The binder covered a patch of loops and an adjoining helix on a cysteine-rich small domain-containing protein from Desulfovibrionaceae. The loops offered aromatic side chains and exposed backbone, while the helix presented a hydrophobic face and an arginine. All structures and binding outcomes here were predicted from models of the complex, and none was measured.

Target sequence: MKNSSRFFRNTSCAHFPCHPNADPETFNCLFCYCPLYFLPECIGTPRWNANGIKDCTLCRVPHQPDNYDRIIQKLSAAIRERAAEGKEKGPRQPTE

Starting minibinder, 73 residues: SMADEIKQEMQDMVDEAKKLVKEHPGKPVAKSLLKLIDKILQLSQYSDDLKELRLMKTNVMMAAKKIKKQVNQ

Structure prediction before any mutation:
């Protein structure tokens, strides 16, 4: 696939492709540091190590070209949800 | 506060990236990465969790480095 606004094949990365048996021609690096990592709900397949720390190193979801819109939409939805919570919580603030 | 400092650092990184992308309009990967970190910056405005904010800053910083590389190619 050609690099575009929706796909970034980063062959200059020392670890490219950083998943075993990944197809290097369709391996998207655009979301290499997945923007959904810090959301309480994501669309991927995270694992949790012994310390309870989220581990996404085996997740293929951000690297699949077909998932571009799903990732962008999930991030945009998270922004809207937090904005709506702010309106509900604080149209007025008592000092209690 | 530390949270406000982290948010300001992210804002500064996004502002620099916006300038670079504006100066180099034929770089579609850089444009996409800018859109991404602008969304992360927006999300950060609703957080006061230092651990979450530091992770967001790292995400923004790494994407900003890729933007700089893309516009210099």

The binder's second helix ran from the target's Ser4 and Ser5, past Leu30, Phe31 and Pro35, to the helical stretch from Leu75 to Ala83. Its third helix lay along the target's Arg82, Phe38, Tyr37, Tyr33 and Phe8. Each step made one or two swaps in the current lead, the best design up to that point, and was judged against it.

## Step 1: L33R

L33R was evaluated for its effect on binding, and the prediction was neutral. In the binder's second helix, Leu33 had packed on the target's Leu30, whereas arginine leaned on Phe8. Its long aliphatic stem may have replaced one hydrophobic contact with another. The starting design remained the lead.

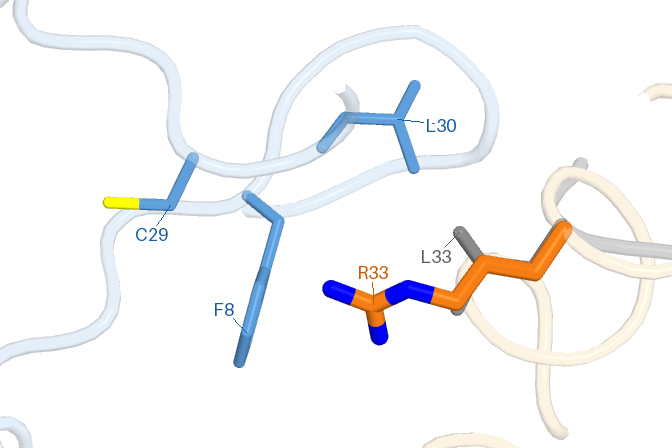
L33R near the target's Phe8, Cys29 and Leu30, with the old side chain gray, the new one orange and target residues blue. Here and below, any dashes link polar atoms that lie close in one sampled model; the description keeps to bonds found in a majority of the models.

## Step 2: S32Y and E52V

S32Y with E52V was worth a look, because the pair severely impaired predicted binding. The binder's Ser32 had hydrogen-bonded to the backbone of the target's Ser5, and Glu52, in the third helix, had formed a salt bridge with the target's Arg82. The variant had no reliable placement. Crowding by tyrosine or the loss of charge could have been responsible, and neither swap was kept.

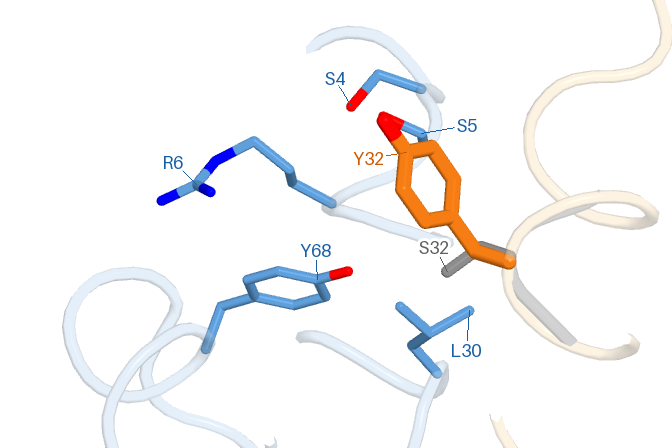
S32Y, laid onto the earlier design's pose, near the target's Ser4, Ser5, Arg6 and Leu30.

## Step 3: V29Y

The expectation for V29Y was weaker binding. Val29, early in the binder's second helix, had touched the target's Asn3 and Phe8, while tyrosine reached Phe8 and Leu30. The binder's Pro28 also lost the target's Ser4, and its Gln70 lost Phe8, suggesting that the ring displaced its neighbors. Valine stayed.

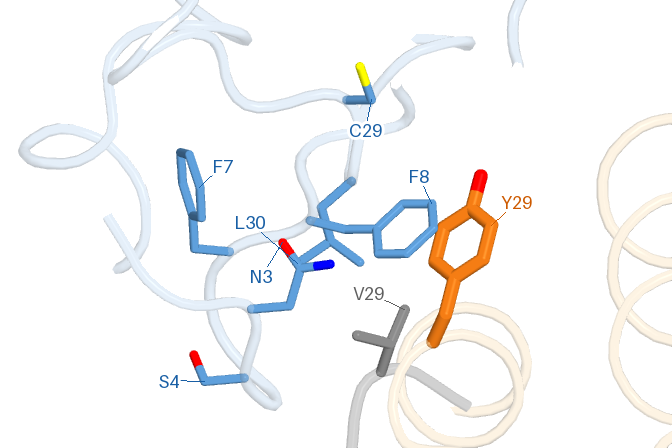
V29Y among the target's Asn3, Phe8 and Leu30.

## Step 4: Q42M

Applied to the current lead, Q42M strongly disfavored binding in the model, and it was dropped. The binder's Gln42 had rested against Ile79 on the target helix. Methionine would seem a natural partner for isoleucine, yet the complex could not be modelled with confidence. The contacts did not explain why.

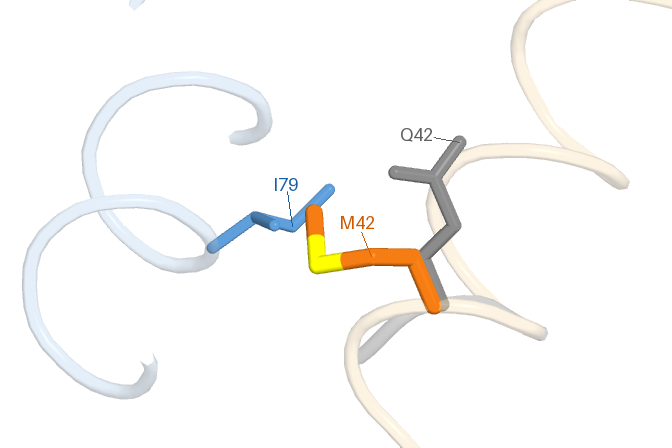
Q42M, laid onto the earlier design's pose, beside the target's Ile79.

## Step 5: E52D

When E52D was evaluated, the predicted effect was strongly unfavorable, and no dependable docking emerged. Aspartate kept the negative charge of the binder's Glu52 but was shorter by a methylene group. The salt bridge to the target's Arg82 therefore probably needed reach as well as charge. Glutamate was retained.

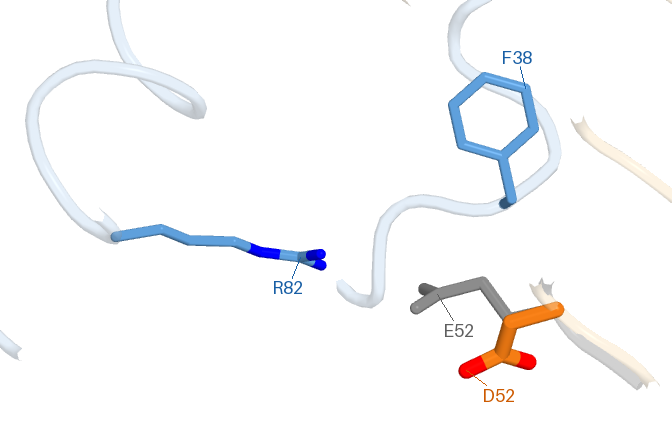
E52D, laid onto the earlier design's pose, with the target's Phe38 and Arg82.

## Step 6: L36T and L43K

L36T with L43K merited a look, because together they sharply reduced predicted binding. In the binder's second helix, Leu36 had covered the target's Phe31 and Pro35, and Leu43 had nestled among Phe38, Ala78, Ile79 and Arg82. The variant's position was uncertain. Shrinking one hydrophobic side chain and charging the other could each have hurt, and both leucines stayed.

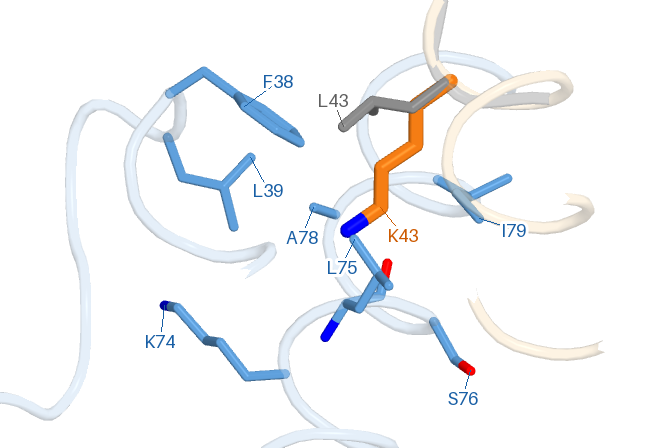
L43K, laid onto the earlier design's pose, near the target's Phe38, Leu75, Ala78 and Ile79.

## Step 7: P28R and E52Q

The forecast for P28R with E52Q was much weaker binding, with no trustworthy arrangement of the chains. Pro28, at the start of the binder's second helix, had touched the target's Ser4 and Ser5. Glutamine at binder position 52 kept the length but lacked the charge to pair with the target's Arg82. That was a plausible cause, though P28R may have contributed. Both were discarded.

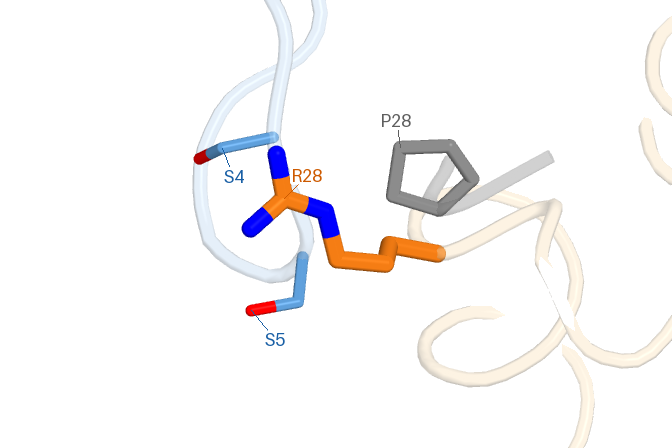
P28R beside the target's Ser4 and Ser5.

## Step 8: K39V

In the current lead, K39V was predicted to be about neutral. Lys39, midway along the binder's second helix, had packed on the target's Leu75 and Ile79 and hydrogen-bonded to Ser76. Valine preserved the packing without the bond, so the hydrocarbon part of lysine was probably what counted. The lead did not change.

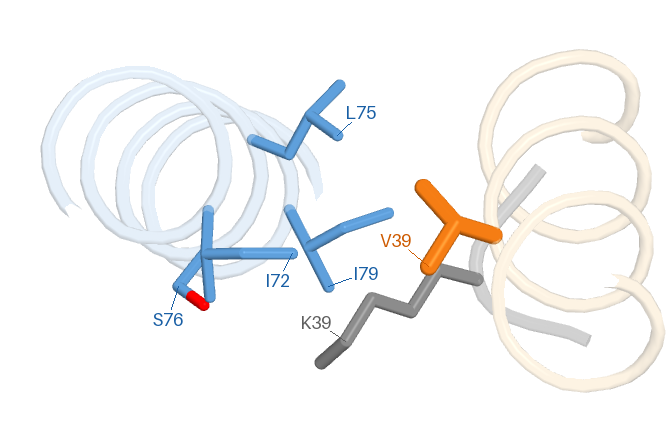
K39V against the target's Leu75, Ser76 and Ile79.

## Step 9: L36Y and K66V

L36Y and K66V were assessed together, and the computed verdict was neutral. Tyrosine kept the hold of the binder's Leu36 on the target's Phe31 and Pro35 and added a hydrogen bond to the Tyr33 backbone. In the binder's third helix, Lys66 had only grazed the target, whereas valine packed on its Phe8. The binder's Ile40 also reached the target's Leu75. These additions brought no net gain and were not carried forward.

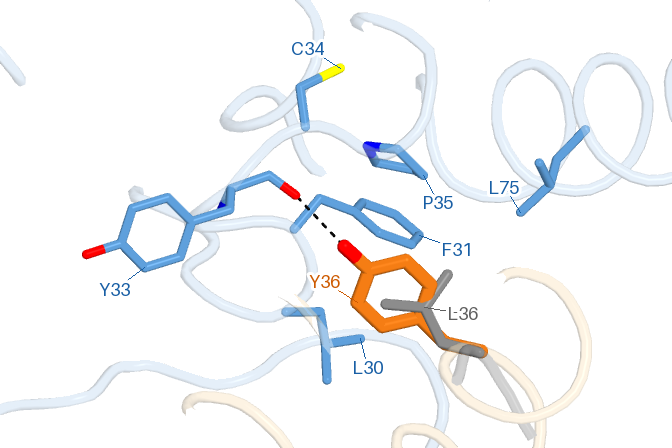
L36Y near the target's Phe31, Tyr33 and Pro35.

## Step 10: S47E and K69L

S47E with K69L deserved a look, because the combination greatly impaired modelled binding. Ser47, in a binder loop, had made no lasting contact, while Lys69, late in the third helix, had hydrogen-bonded to the target's Ser12. Leucine could not make that bond, but with paired swaps and no credible placement, the cause remained unclear. Neither was adopted.

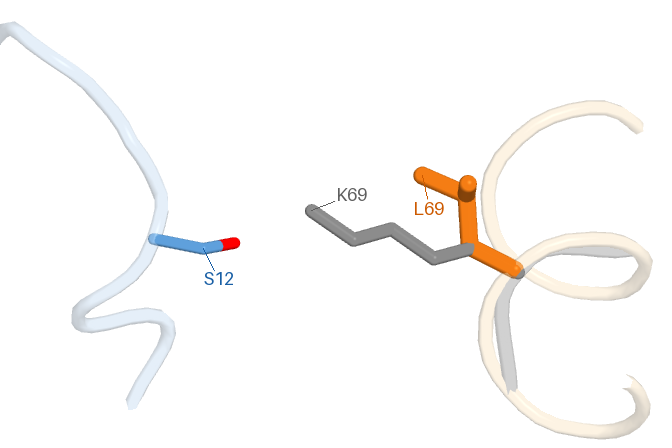
K69L, laid onto the earlier design's pose, near the target's Ser12.

## Step 11: P28L

The expectation for P28L was stronger binding, and this variant became the current lead. The binder's Pro28 had touched the target's Ser4 and Ser5, whereas leucine touched just Ser4. The binder's Ile40 also left the target's Pro35, and its Lys7 came near the target's like-charged Arg92. None of this explained the gain, though replacing a rigid proline may have let the helix settle differently.

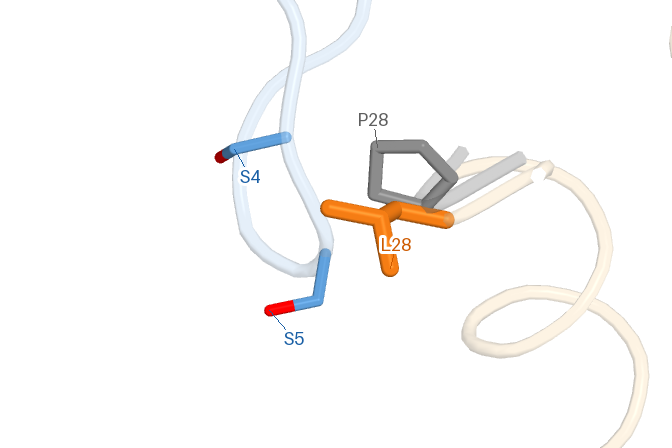
P28L next to the target's Ser4 and Ser5.

## Step 12: E52Q and Q70D

Applied to the current lead, E52Q with Q70D heavily disfavored predicted binding and left the docking unresolved. The binder again lost the charge facing the target's Arg82. At the far end of the third helix, a short, charged aspartate replaced Gln70, which had packed on the target's Phe8. Either could have mattered, although the result matched every other replacement of Glu52. Both were set aside.

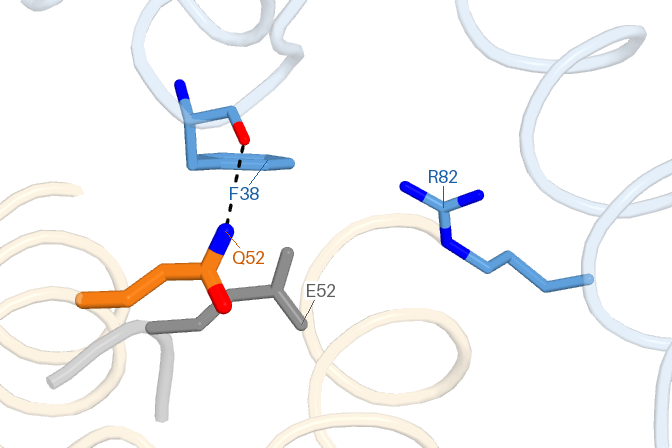
E52Q with the target's Phe38 and Arg82.

## Step 13: A63H and A64V

A63H and A64V were evaluated together, and the prediction was strongly favorable. Neither alanine, both in the binder's third helix, had steadily touched the target. His63 now packed on the target's Tyr33 and hydrogen-bonded to its backbone, while Val64 still made no steady contact.

The binder's Lys66 also gained hydrogen bonds to the backbone of the target's Cys29, Leu30 and Cys32, where carbonyl oxygens would suit its amine. The binder's Asn59 stopped packing on Tyr33, and its Lys7 moved away from the target's Arg92. Histidine looked the likelier contributor, but it was never tested alone. Both swaps joined P28L in the new lead.

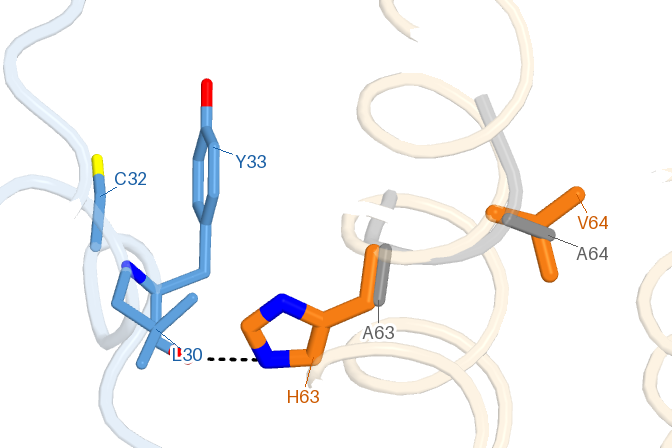
A63H and A64V near the target's Leu30, Cys32 and Tyr33.

## Step 14: M62I

M62I was worth examining, because it greatly weakened predicted binding. Like the binder's Met62, isoleucine packed on the target's Tyr33. However, the neighboring His63 lost its packing on that ring, and Lys66 lost its bond to the target's Leu30. New contacts to the target's Ile79 and Ser12 did not compensate. A stiff, branched side chain may have disturbed the fit around Tyr33, and methionine stayed.

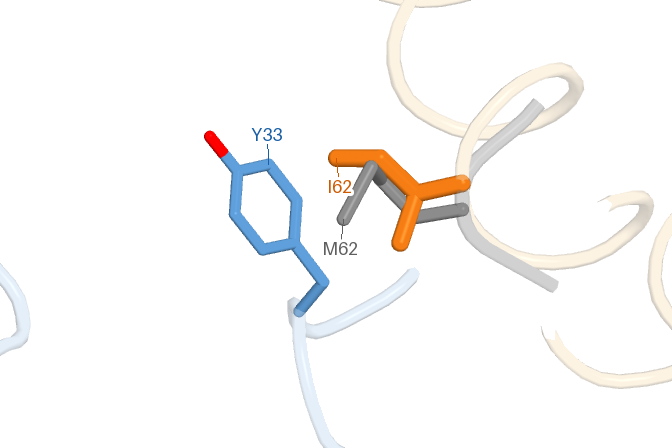
M62I against the target's Tyr33.

## Step 15: K66M and K69E

The forecast for K66M with K69E was weaker binding. Methionine kept the packing of the binder's Lys66 on the target's Phe8 but gave up the backbone bonds to Cys29, Leu30 and Cys32. Binder position 69 had no steady contact before or after. The lost bonds were the likelier cause, which would also fit K66V being tolerated in step 9, before they had formed. Both lysines remained.

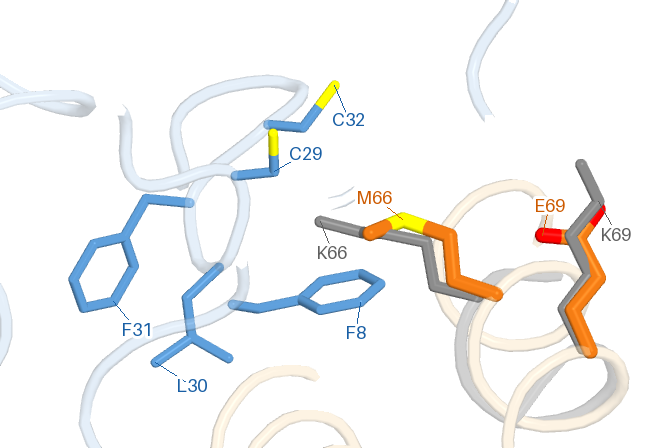
K66M and K69E, with the target's Phe8 and the stretch from Cys29 to Cys32.

## Step 16: L33A and Q42N

Introduced into the current lead, L33A with Q42N strongly disfavored computed binding. Alanine lost the contact that the binder's Leu33 had made with the target's Leu30, although the binder's Ser32 picked it up. Asparagine packed on the target's Ile79, which Gln42 had by then only brushed. The binder's Lys39 lost Ile79, and its Lys66 lost the bond to the target's Cys32. The blame could not be divided, and neither swap was kept.

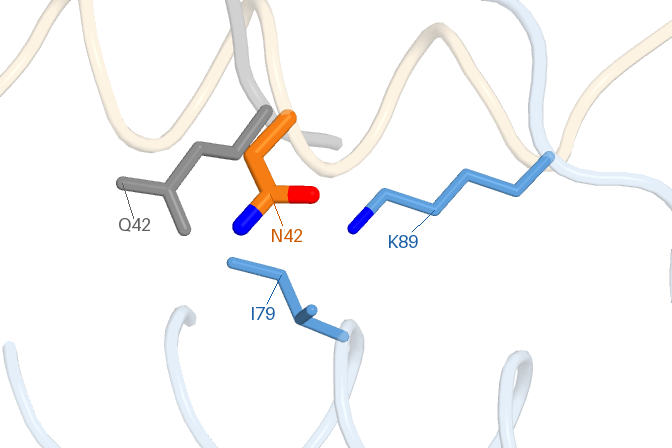
Q42N with the target's Ile79 and Lys89.

## Step 17: L55F

L55F was tested, and the predicted effect was unfavorable. Leu55, in the binder's third helix, had packed on the target's Tyr37 and Phe38, and phenylalanine added Tyr33. Despite some gains elsewhere, the binder's Ile40, Leu43 and Met56 all lost contact with Phe38. The larger ring apparently disrupted the hydrophobic cluster there, so leucine stayed.

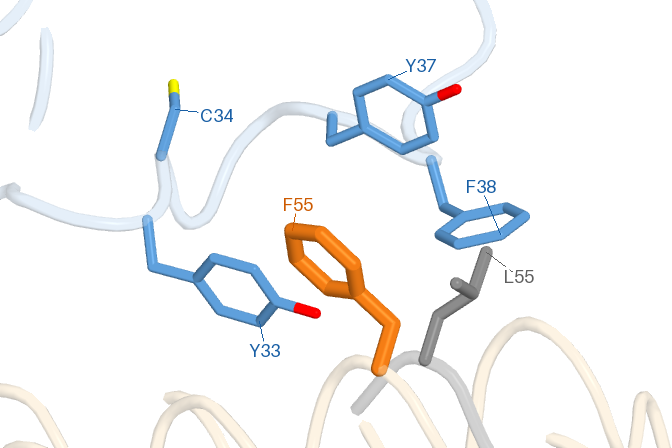
L55F among the target's Tyr33, Tyr37 and Phe38.

## Step 18: N59L

N59L repaid a look, because it severely impaired predicted binding. Asn59, in the middle of the binder's third helix, had hydrogen-bonded to the backbone of the target's Tyr33 and Cys34 while touching Phe38. Leucine packed on Tyr33 and Phe38 without those bonds, and the binder's Leu55 lost Phe38. Covering polar backbone without giving it a partner was probably costly, and the swap was not kept.

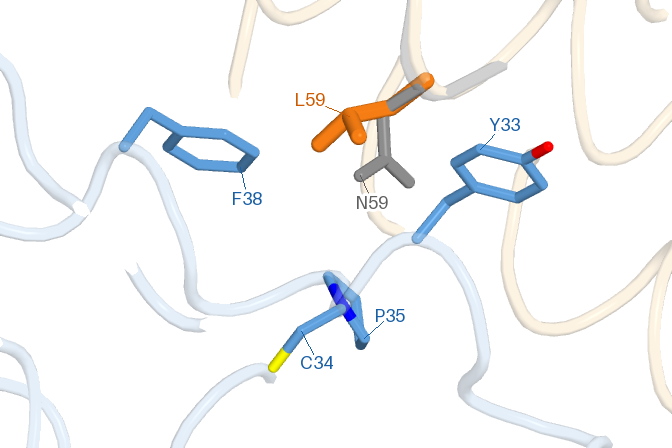
N59L near the target's Tyr33, Cys34 and Phe38.

## What the target wanted

The best design came from step 13 and carried P28L, A63H and A64V. It was predicted to bind far better than the start, with a confidently modelled interface.

Final sequence: SMADEIKQEMQDMVDEAKKLVKEHPGKLVAKSLLKLIDKILQLSQYSDDLKELRLMKTNVMMHVKKIKKQVNQ

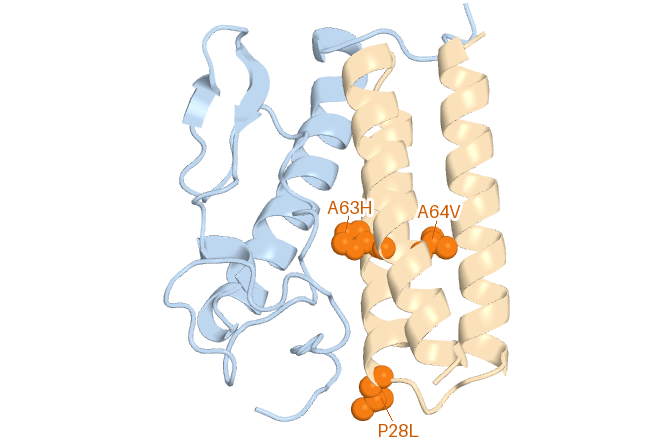
The whole final complex, with the target pale blue, the binder pale orange and side chains that differ from the start as orange spheres.

The predictions favored a binder that supplied hydrogen bonds to the target's exposed backbone from Cys29 to Cys34. The binder's Asn59, His63 and Lys66 did this, with a flexible Met62 against the target's Tyr33. At binder position 52, they favored glutamate, with both the charge and the length to meet the target's Arg82.

Hydrophobic packing carried much of the remaining interface. The binder's Ile40, Leu43, Leu55 and Met56 surrounded the target's Phe38, and its Leu36 covered Phe31 and Pro35. The models preferred leucine to proline at binder position 28 and glutamine to methionine at 42, for unclear reasons, and tolerated arginine at 33 and valine at 39.

The predictions argued against aromatic bulk at binder positions 29 and 55, a branched isoleucine at 62, a shorter or uncharged residue at 52, and hydrophobic replacements for side chains already bonded to the target's loop backbone.